The target is a MoaD/ThiS family protein from Ignisphaera.

Target sequence: MKIRLIGFSGQKYSLDIEHIESETIRDIVTRVKKVLNLSFDDDEIMVVCNDKQLYLDDPIPSGCNEIELYPLAHGG

Starting minibinder: GEKERELFEKFRKDIEEVVKNNRKELKKNGYLSMFEAVLKFLKKGKIASGVFKIDRKKASKAIFEIKQQAVLPYVEYMRELEALQ

Computed backbone of the complex, before any changes:
Amino acid sequence: MKIRLIGFSGQKYSLDIEHIESETIRDIVTRVKKVLNLSFDDDEIMVVCNDKQLYLDDPIPSGCNEIELYPLAHGG
Amino acid sequence: GEKERELFEKFRKDIEEVVKNNRKELKKNGYLSMFEAVLKFLKKGKIASGVFKIDRKKASKAIFEIKQQAVLPYVEYMRELEALQ
Repeated sequence: MKIRLIGFSGQKYSLDIEHIESETIRDIVTRVKKVLNLSFDDDEIMVVCNDKQLYLDDPIPSGCNEIELYPLAHGG
Repeated sequence: GEKERELFEKFRKDIEEVVKNNRKELKKNGYLSMFEAVLKFLKKGKIASGVFKIDRKKASKAIFEIKQQAVLPYVEYMRELEALQ
């Protein structure tokens, strides 16, 4: 499974991770943060697959081969 | 630069179209003020994130679908902005 982070600190993050069927999106984000040594809060990002926003408490939907993380912009 | 401003203006116009095309439904469900606030921030060059945090369990299916229409322009904007780097 491929993970991409879009818009983080001017660097292009991409990694391959093991897909674990029982994991939620939150569990995946937690692993990604640890592997990349990132410290954002989970409510500061939007998780996307196939141009649809995913929810942290849900499993990976079928047909999702690449997950993208986007920072949620703040007011100002 | 000018390319970043053009990308932002496209994003703003895309969100304006989402609100325009869905105004009646947004007003009916009590979400119009939230989406109009996002447009107000966009005109000041800022992005408010509240629309992307709409609770799936509390919003009607119609509102959730409209929110998803805003997700795509944001994704496109962020991807294009990153490609400029």

All structures and outcomes here come from computation, and none has been measured.

## Step 1

Note: putting serine in place of the binder's Lys67, leucine in place of Val71, asparagine in place of Met78 and methionine in place of Glu82 is expected to weaken the complex greatly. All four sit on the binder's third helix. Lys67 hydrogen-bonds to target Gln53 and Tyr55, Val71 rests on target Met46 and Gln53, Met78 covers target Tyr70 and Pro71, and Glu82 meets target Ile6, Gly7 and Lys12. The variant has no reliable pose, so we cannot assign blame.

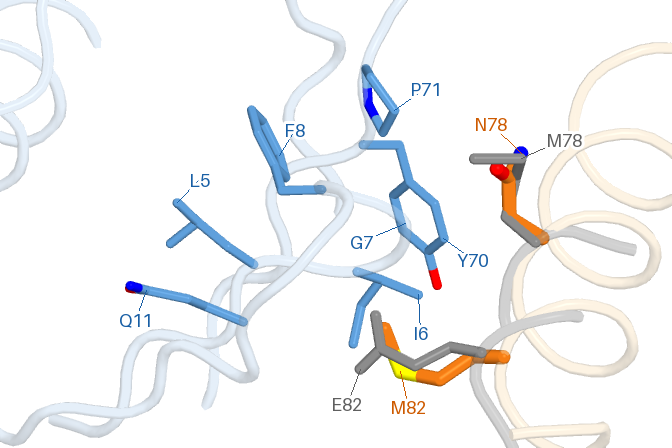
Methionine in place of Glu82 and asparagine in place of Met78 near target Ile6, Tyr70 and Pro71, with old side chains gray, new ones orange and target residues blue. These views use one predicted model apiece and draw its polar contacts as dashes; the discussion ignores those that don't recur across predictions.

## Step 2

Now, when it comes to asparagine in place of Lys46, phenylalanine in place of Val75 and methionine in place of Glu82, predicted binding gets much worse. Binder Lys46, in a loop, has no lasting contact to lose. Val75, on the third helix, fits against target Val48 and Tyr70, where a ring may be too bulky, though no dependable pose confirms this.

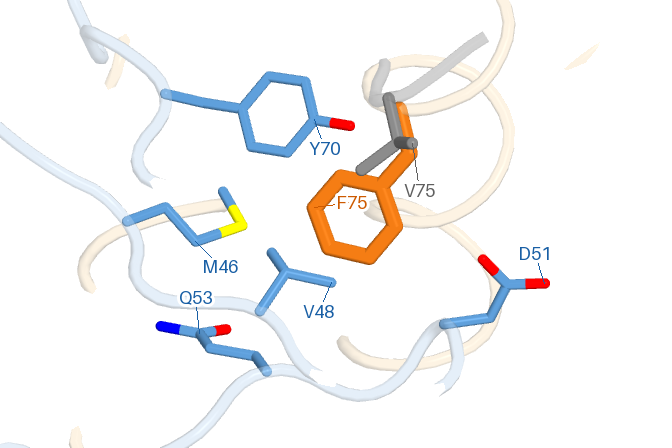
Phenylalanine in place of Val75, with target Val48 and Tyr70.

## Step 3

For the variant with serine in place of Gly1, glutamate in place of Gly50, isoleucine in place of Lys67 and aspartate in place of Glu82, predicted affinity rises. Binder positions 1 and 50 stay clear of the target. Ile67 gives up the lysine's hydrogen bonds, while neighboring Gln68 settles against target Lys52 and Gln53. Asp82 trades a hydrogen bond to target Gly7 for a backbone hydrogen bond and salt bridge with target Lys12. That charge pairing may help, although it is not tested alone. All four edits enter the running best.

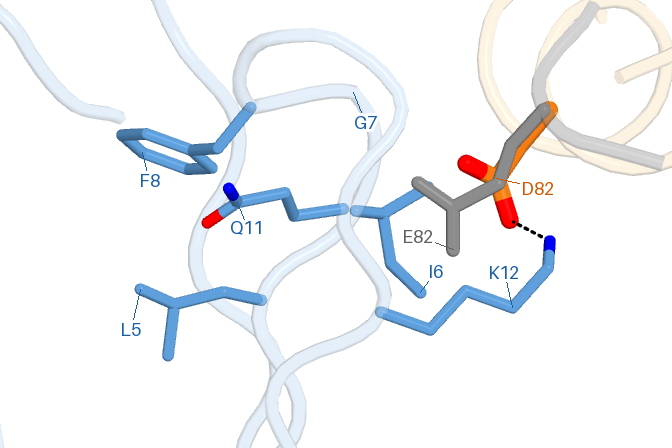
Aspartate in place of Glu82, with target Ile6, Gly7 and Lys12.

## Step 4

Following the introduction of glutamate in place of Met34 and alanine in place of Ser49, the complex shows essentially unchanged predicted binding. Position 34, on the binder's second helix, is away from the interface. In the loop, Ala49 still touches target Leu72 but loses the serine's hydrogen bond to the backbone of target Ala73, which therefore seems dispensable. Neither edit is kept.

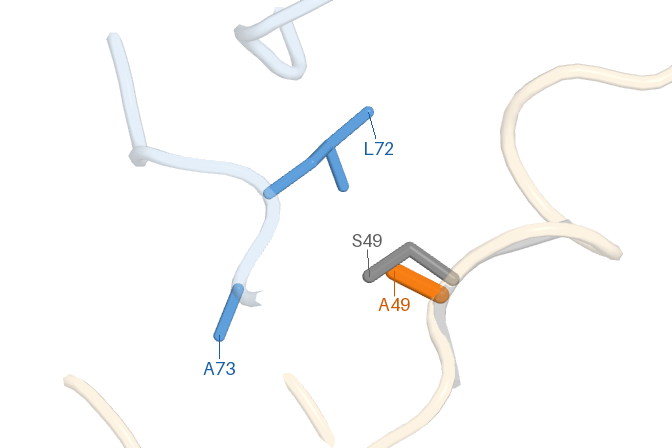
Alanine in place of Ser49, with target Leu72 and Ala73.

## Step 5

Note: combining tryptophan in place of Ile54, aspartate in place of Val71 and tyrosine in place of Arg79 is expected to weaken the complex severely. No trustworthy pose emerges. Loop residue Ile54 only grazes target Tyr55, but the other edits disturb closer contacts. Aspartate brings a charge toward nonpolar target Met46, and tyrosine cannot replace the salt bridges that Arg79, on the third helix, makes with target Asp51 and Glu68.

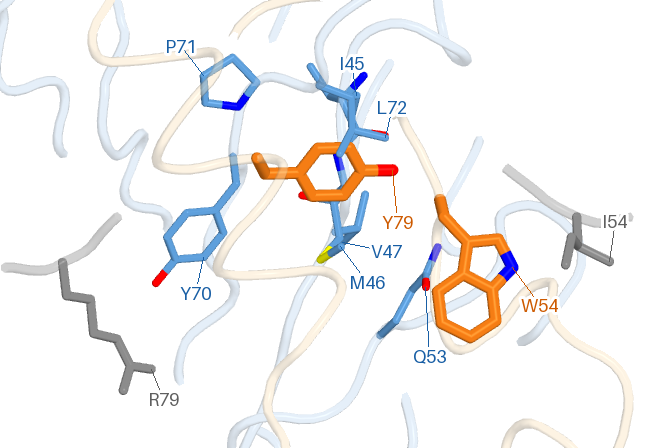
Tyrosine in place of Arg79 and tryptophan in place of Ile54, laid onto the earlier design's pose, with target Met46, Gln53 and Tyr70.

## Step 6

Now, when it comes to phenylalanine in place of Tyr74 and alanine in place of Val75, modelled binding gets worse. On the third helix, Phe74 loses the hydroxyl's bond to the backbone of target Pro71, but keeps target Met46 and Leu72 and adds target Tyr70. Ala75 no longer reaches target Val48, perhaps leaving a gap. This pair alone cannot tell us which loss matters.

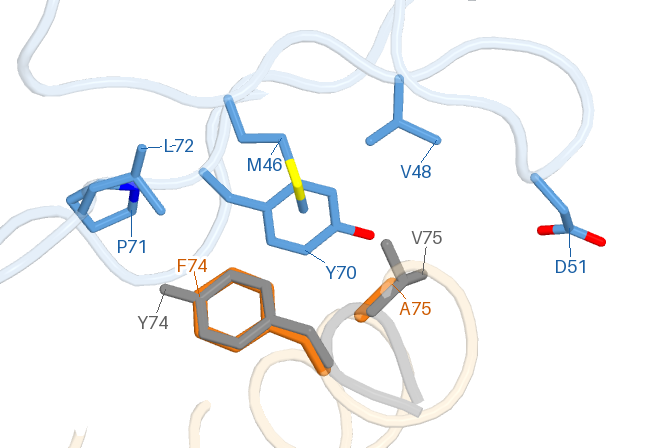
Phenylalanine in place of Tyr74 and alanine in place of Val75, with target Met46, Val48, Tyr70 and Pro71.

## Step 7

For the variant with asparagine in place of Phe41, lysine in place of Ile67, alanine in place of Val75 and glutamate in place of Asp82, predicted affinity falls relative to the running best. Binder position 41 makes no steady contact either way. Lys67 regains its hydrogen bonds, but Glu82 lacks the salt bridge to target Lys12, and Ala75 again misses target Val48. That repeated loss suggests alanine is too small here.

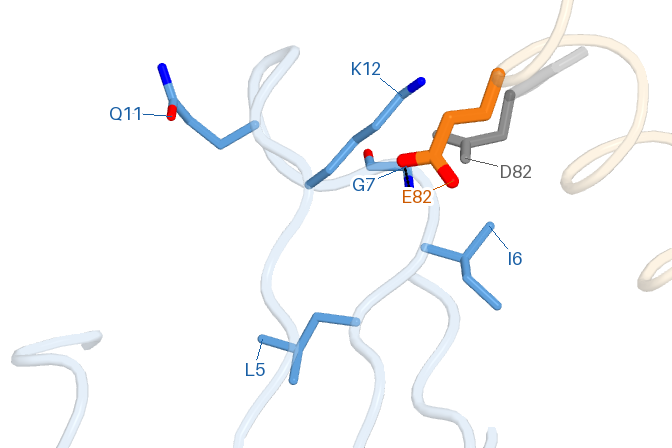
Glutamate in place of Asp82, with target Ile6 and Lys12.

## Step 8

Following a switch to arginine in place of Lys46, methionine in place of Ser49, glutamine in place of Glu50 and isoleucine in place of Lys53, computed binding is about the same. All lie in the binder's long loop. Met49 forms a backbone hydrogen bond with target Leu72, Ile53 leans on target Asp43 and Leu72, and binder Ile47 and Met78 pick up target His74. Meanwhile, binder Gln68 and Val71 lose packing with target Gln53. Gains and losses may cancel, and the running best stands.

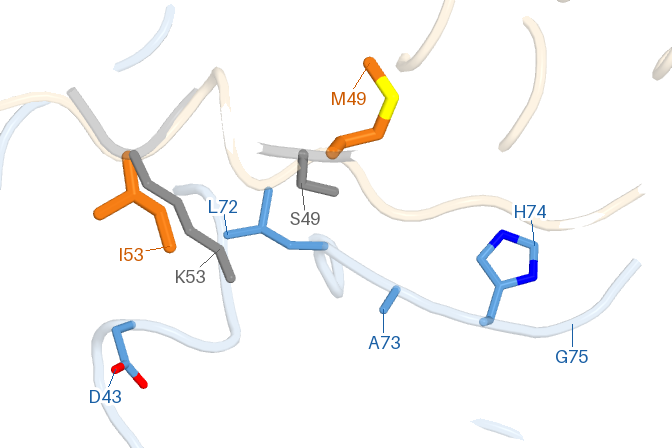
Isoleucine in place of Lys53 and methionine in place of Ser49, with target Asp43, Leu72 and His74.

## Step 9

Note: a design with arginine in place of Lys53, tyrosine in place of Val71 and glutamine in place of Arg79 is expected to form a much weaker complex. Its pose is uncertain. The first edit preserves charge, but tyrosine could crowd target Met46 and Gln53, and neutral glutamine cannot form salt bridges with target Asp51 and Glu68.

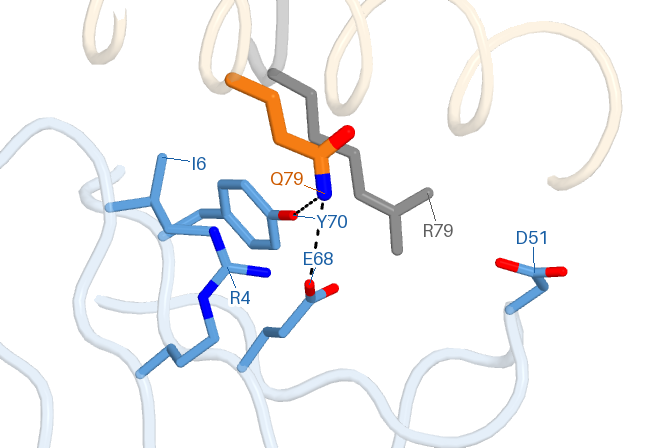
Glutamine in place of Arg79, with target Asp51, Glu68 and Tyr70.

## Step 10

Now, when it comes to glutamate in place of Ala48, leucine in place of Phe52 and phenylalanine in place of Val71, predicted binding gets far worse. In the loop, Glu48 merely brushes the target's tail, and Leu52 loses both target Met46 and a backbone hydrogen bond to target Gln53. Phe71 spreads onto target Val48 and Asp51, yet binder Gln68 loses target Lys52 and Gln53. A larger side chain can add contacts while apparently displacing its neighbors.

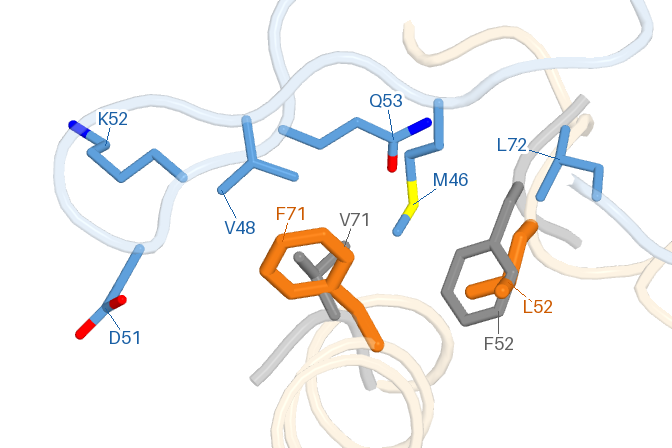
Phenylalanine in place of Val71 and leucine in place of Phe52, with target Met46, Val48, Gln53 and Leu72.

## Step 11

For the variant with isoleucine in place of Ala48 and arginine in place of Lys53, modelled affinity stays roughly level. Ile48 reaches target Gly75, and Arg53 hydrogen-bonds to the backbones of target Asp43, Leu72 and Ala73. These contacts with the target's loops, possibly mobile ones, bring no evident benefit, and the edits are dropped.

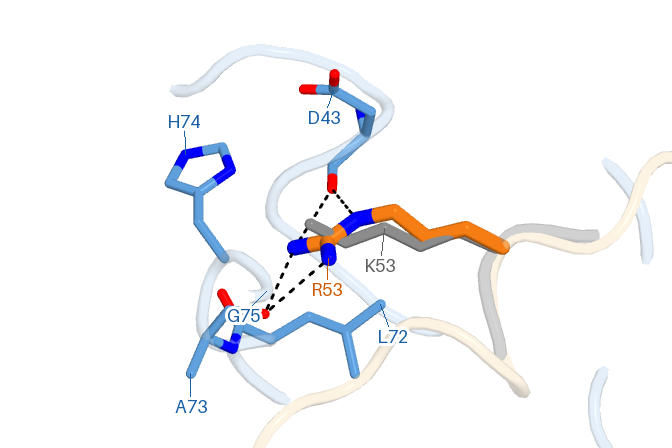
Arginine in place of Lys53, with target Asp43, Leu72 and Ala73.

## Step 12

Following the introduction of phenylalanine in place of each of Tyr74, Val75 and Asp82, the complex shows greatly impaired predicted binding. As in step 2, a design with Phe75 has no convincing pose, suggesting limited room beside target Val48 and Tyr70. Phe82 also removes the charge that pairs with target Lys12.

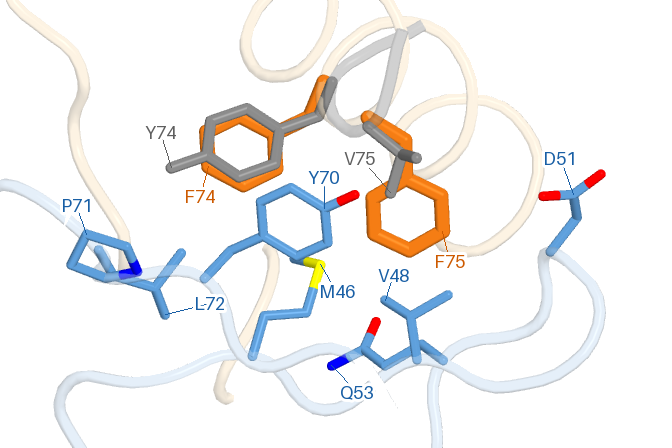
Phenylalanine in place of both Val75 and Tyr74, with target Met46, Val48 and Tyr70.

## Step 13

Note: using isoleucine in place of Phe41, asparagine in place of Lys53 and tyrosine in place of Arg56 is expected to weaken the complex. Ile41 skims the target's tail, and the short Asn53 hardly reaches target Leu72. In the same loop, Tyr56 still lies on target Tyr55 but exchanges the salt bridge with target Asp58 for a hydrogen bond. Binder Gln68 also loses packing, so several causes are plausible.

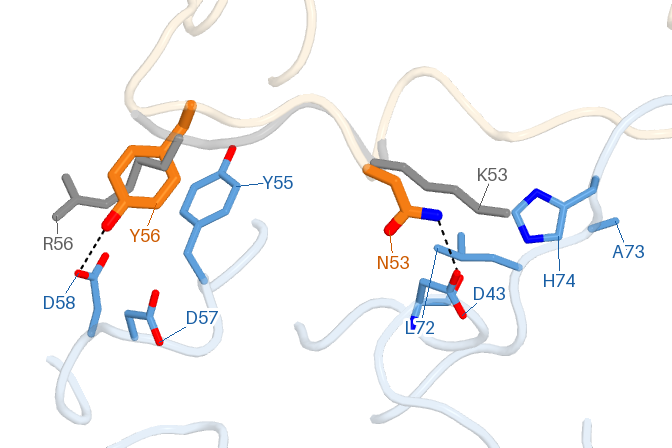
Tyrosine in place of Arg56 and asparagine in place of Lys53, with target Tyr55, Asp58 and Leu72.

## Step 14

Now, when it comes to asparagine in place of Phe41, isoleucine in place of Phe52, arginine in place of Lys53 and asparagine in place of Gln68, computed binding gets much worse. Asn41 stays off the target, Ile52 keeps the phenylalanine's partners, and Arg53 shifts from target Leu72 to target Asp43. On the third helix, the shorter Asn68 still bonds to the backbone of target Gln53, but loses its packing and its hydrogen bond to target Tyr55. Lost reach may matter, though the contacts only partly explain so large a drop.

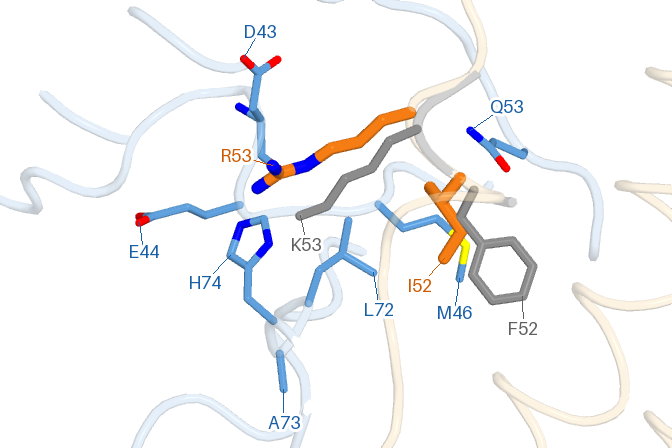
Isoleucine in place of Phe52 and arginine in place of Lys53, with target Asp43, Met46 and Leu72.

## Step 15

For the variant with arginine in place of Lys46 and leucine in place of Phe64, predicted affinity rises. Arg46 only brushes target Gly75 and Gly76, and Leu64, on the third helix, touches target Tyr55 more lightly than the ring does. Binder Lys53 recovers a hydrogen bond to the backbone of target Asp43, but the contacts offer no clear explanation. Both edits join the running best.

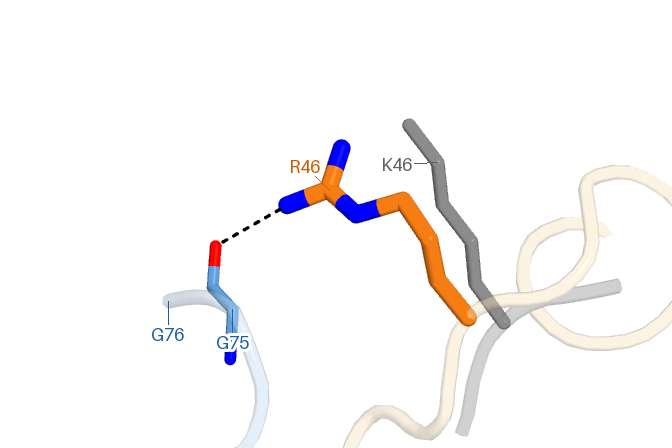
Arginine in place of Lys46, with target Gly75 and Gly76.

## Step 16

Following a switch to arginine in place of Gln68 and leucine in place of Arg79, the complex shows severely impaired modelled binding. No reliable pose remains. Binder Gln68 hydrogen-bonds to the backbones of target Asp51 and Gln53, where a long cation beside target Lys52 may fit poorly. Leucine can make neither Arg79's salt bridge to target Glu68 nor its hydrogen bond to target Tyr70.

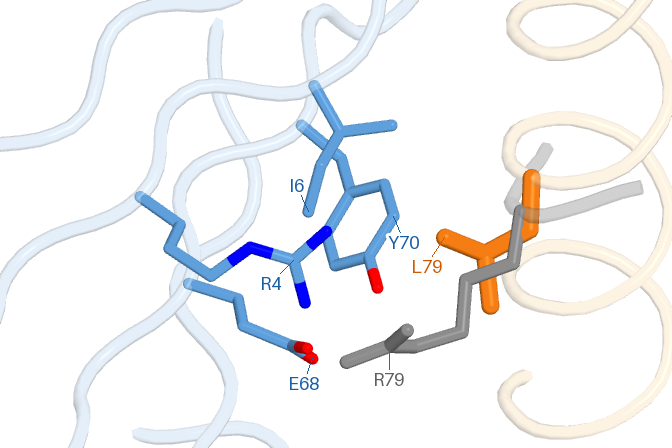
Leucine in place of Arg79, with target Glu68 and Tyr70.

## Step 17

Note: combining phenylalanine in place of Val38, methionine in place of Ile63 and phenylalanine in place of Tyr74 is expected to strengthen the complex. Binder positions 38 and 63, on the second and third helices, make no steady target contact, though they could act through the fold. Phe74 again trades its hydrogen bond for packing on target Tyr70, this time with Val75 intact. The hydroxyl thus seems dispensable, pointing to Ala75 as the likelier problem in step 6. All three edits are kept.

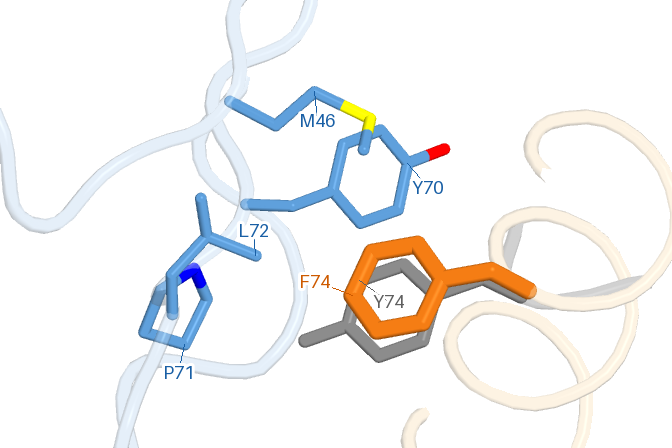
Phenylalanine in place of Tyr74, with target Met46, Tyr70, Pro71 and Leu72.

## What the target wants

The best design overall carries the edits of steps 3, 15 and 17. It has a confidently modelled interface and is predicted to bind far better than the start.

Final sequence: SEKERELFEKFRKDIEEVVKNNRKELKKNGYLSMFEAFLKFLKKGRIASEVFKIDRKKASKAMLEIIQQAVLPFVEYMRELDALQ

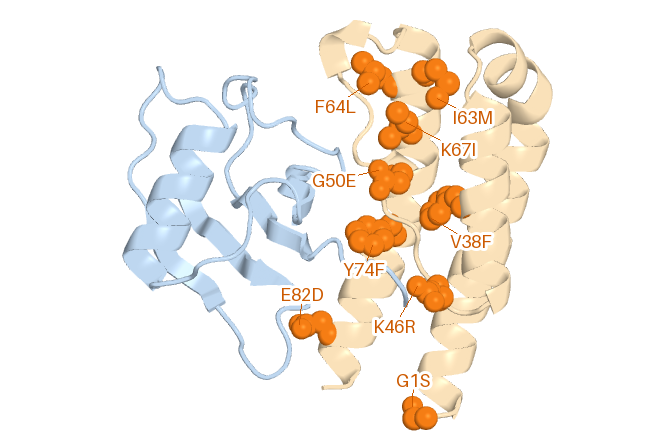
The whole final complex, with the target pale blue, the binder pale orange and side chains that differ from the start as orange spheres.

Since edits always come in groups, these preferences are inferences. The predictions favor a closely fitted nonpolar center on target Met46, Val48, Tyr70 and Leu72, with aromatic rings at binder positions 52 and 74, valines at 71 and 75, and Met78 over target Tyr70 and Pro71. Around it they favor matched polar partners: binder Arg79 for target Asp51 and Glu68, Asp82 for target Lys12, Arg56 for target Asp58, and Gln68 for the backbone of target Asp51 and Gln53.

The predictions disfavor bulk or charge at binder position 71, either shrinking or enlarging Val75, losing the ring at 52, replacing Gln68, and removing the charges at 56, 79 or 82. Binder loop positions 46, 48, 49 and 50 appear tolerant, but added contacts with the target's tail show no clear predicted reward.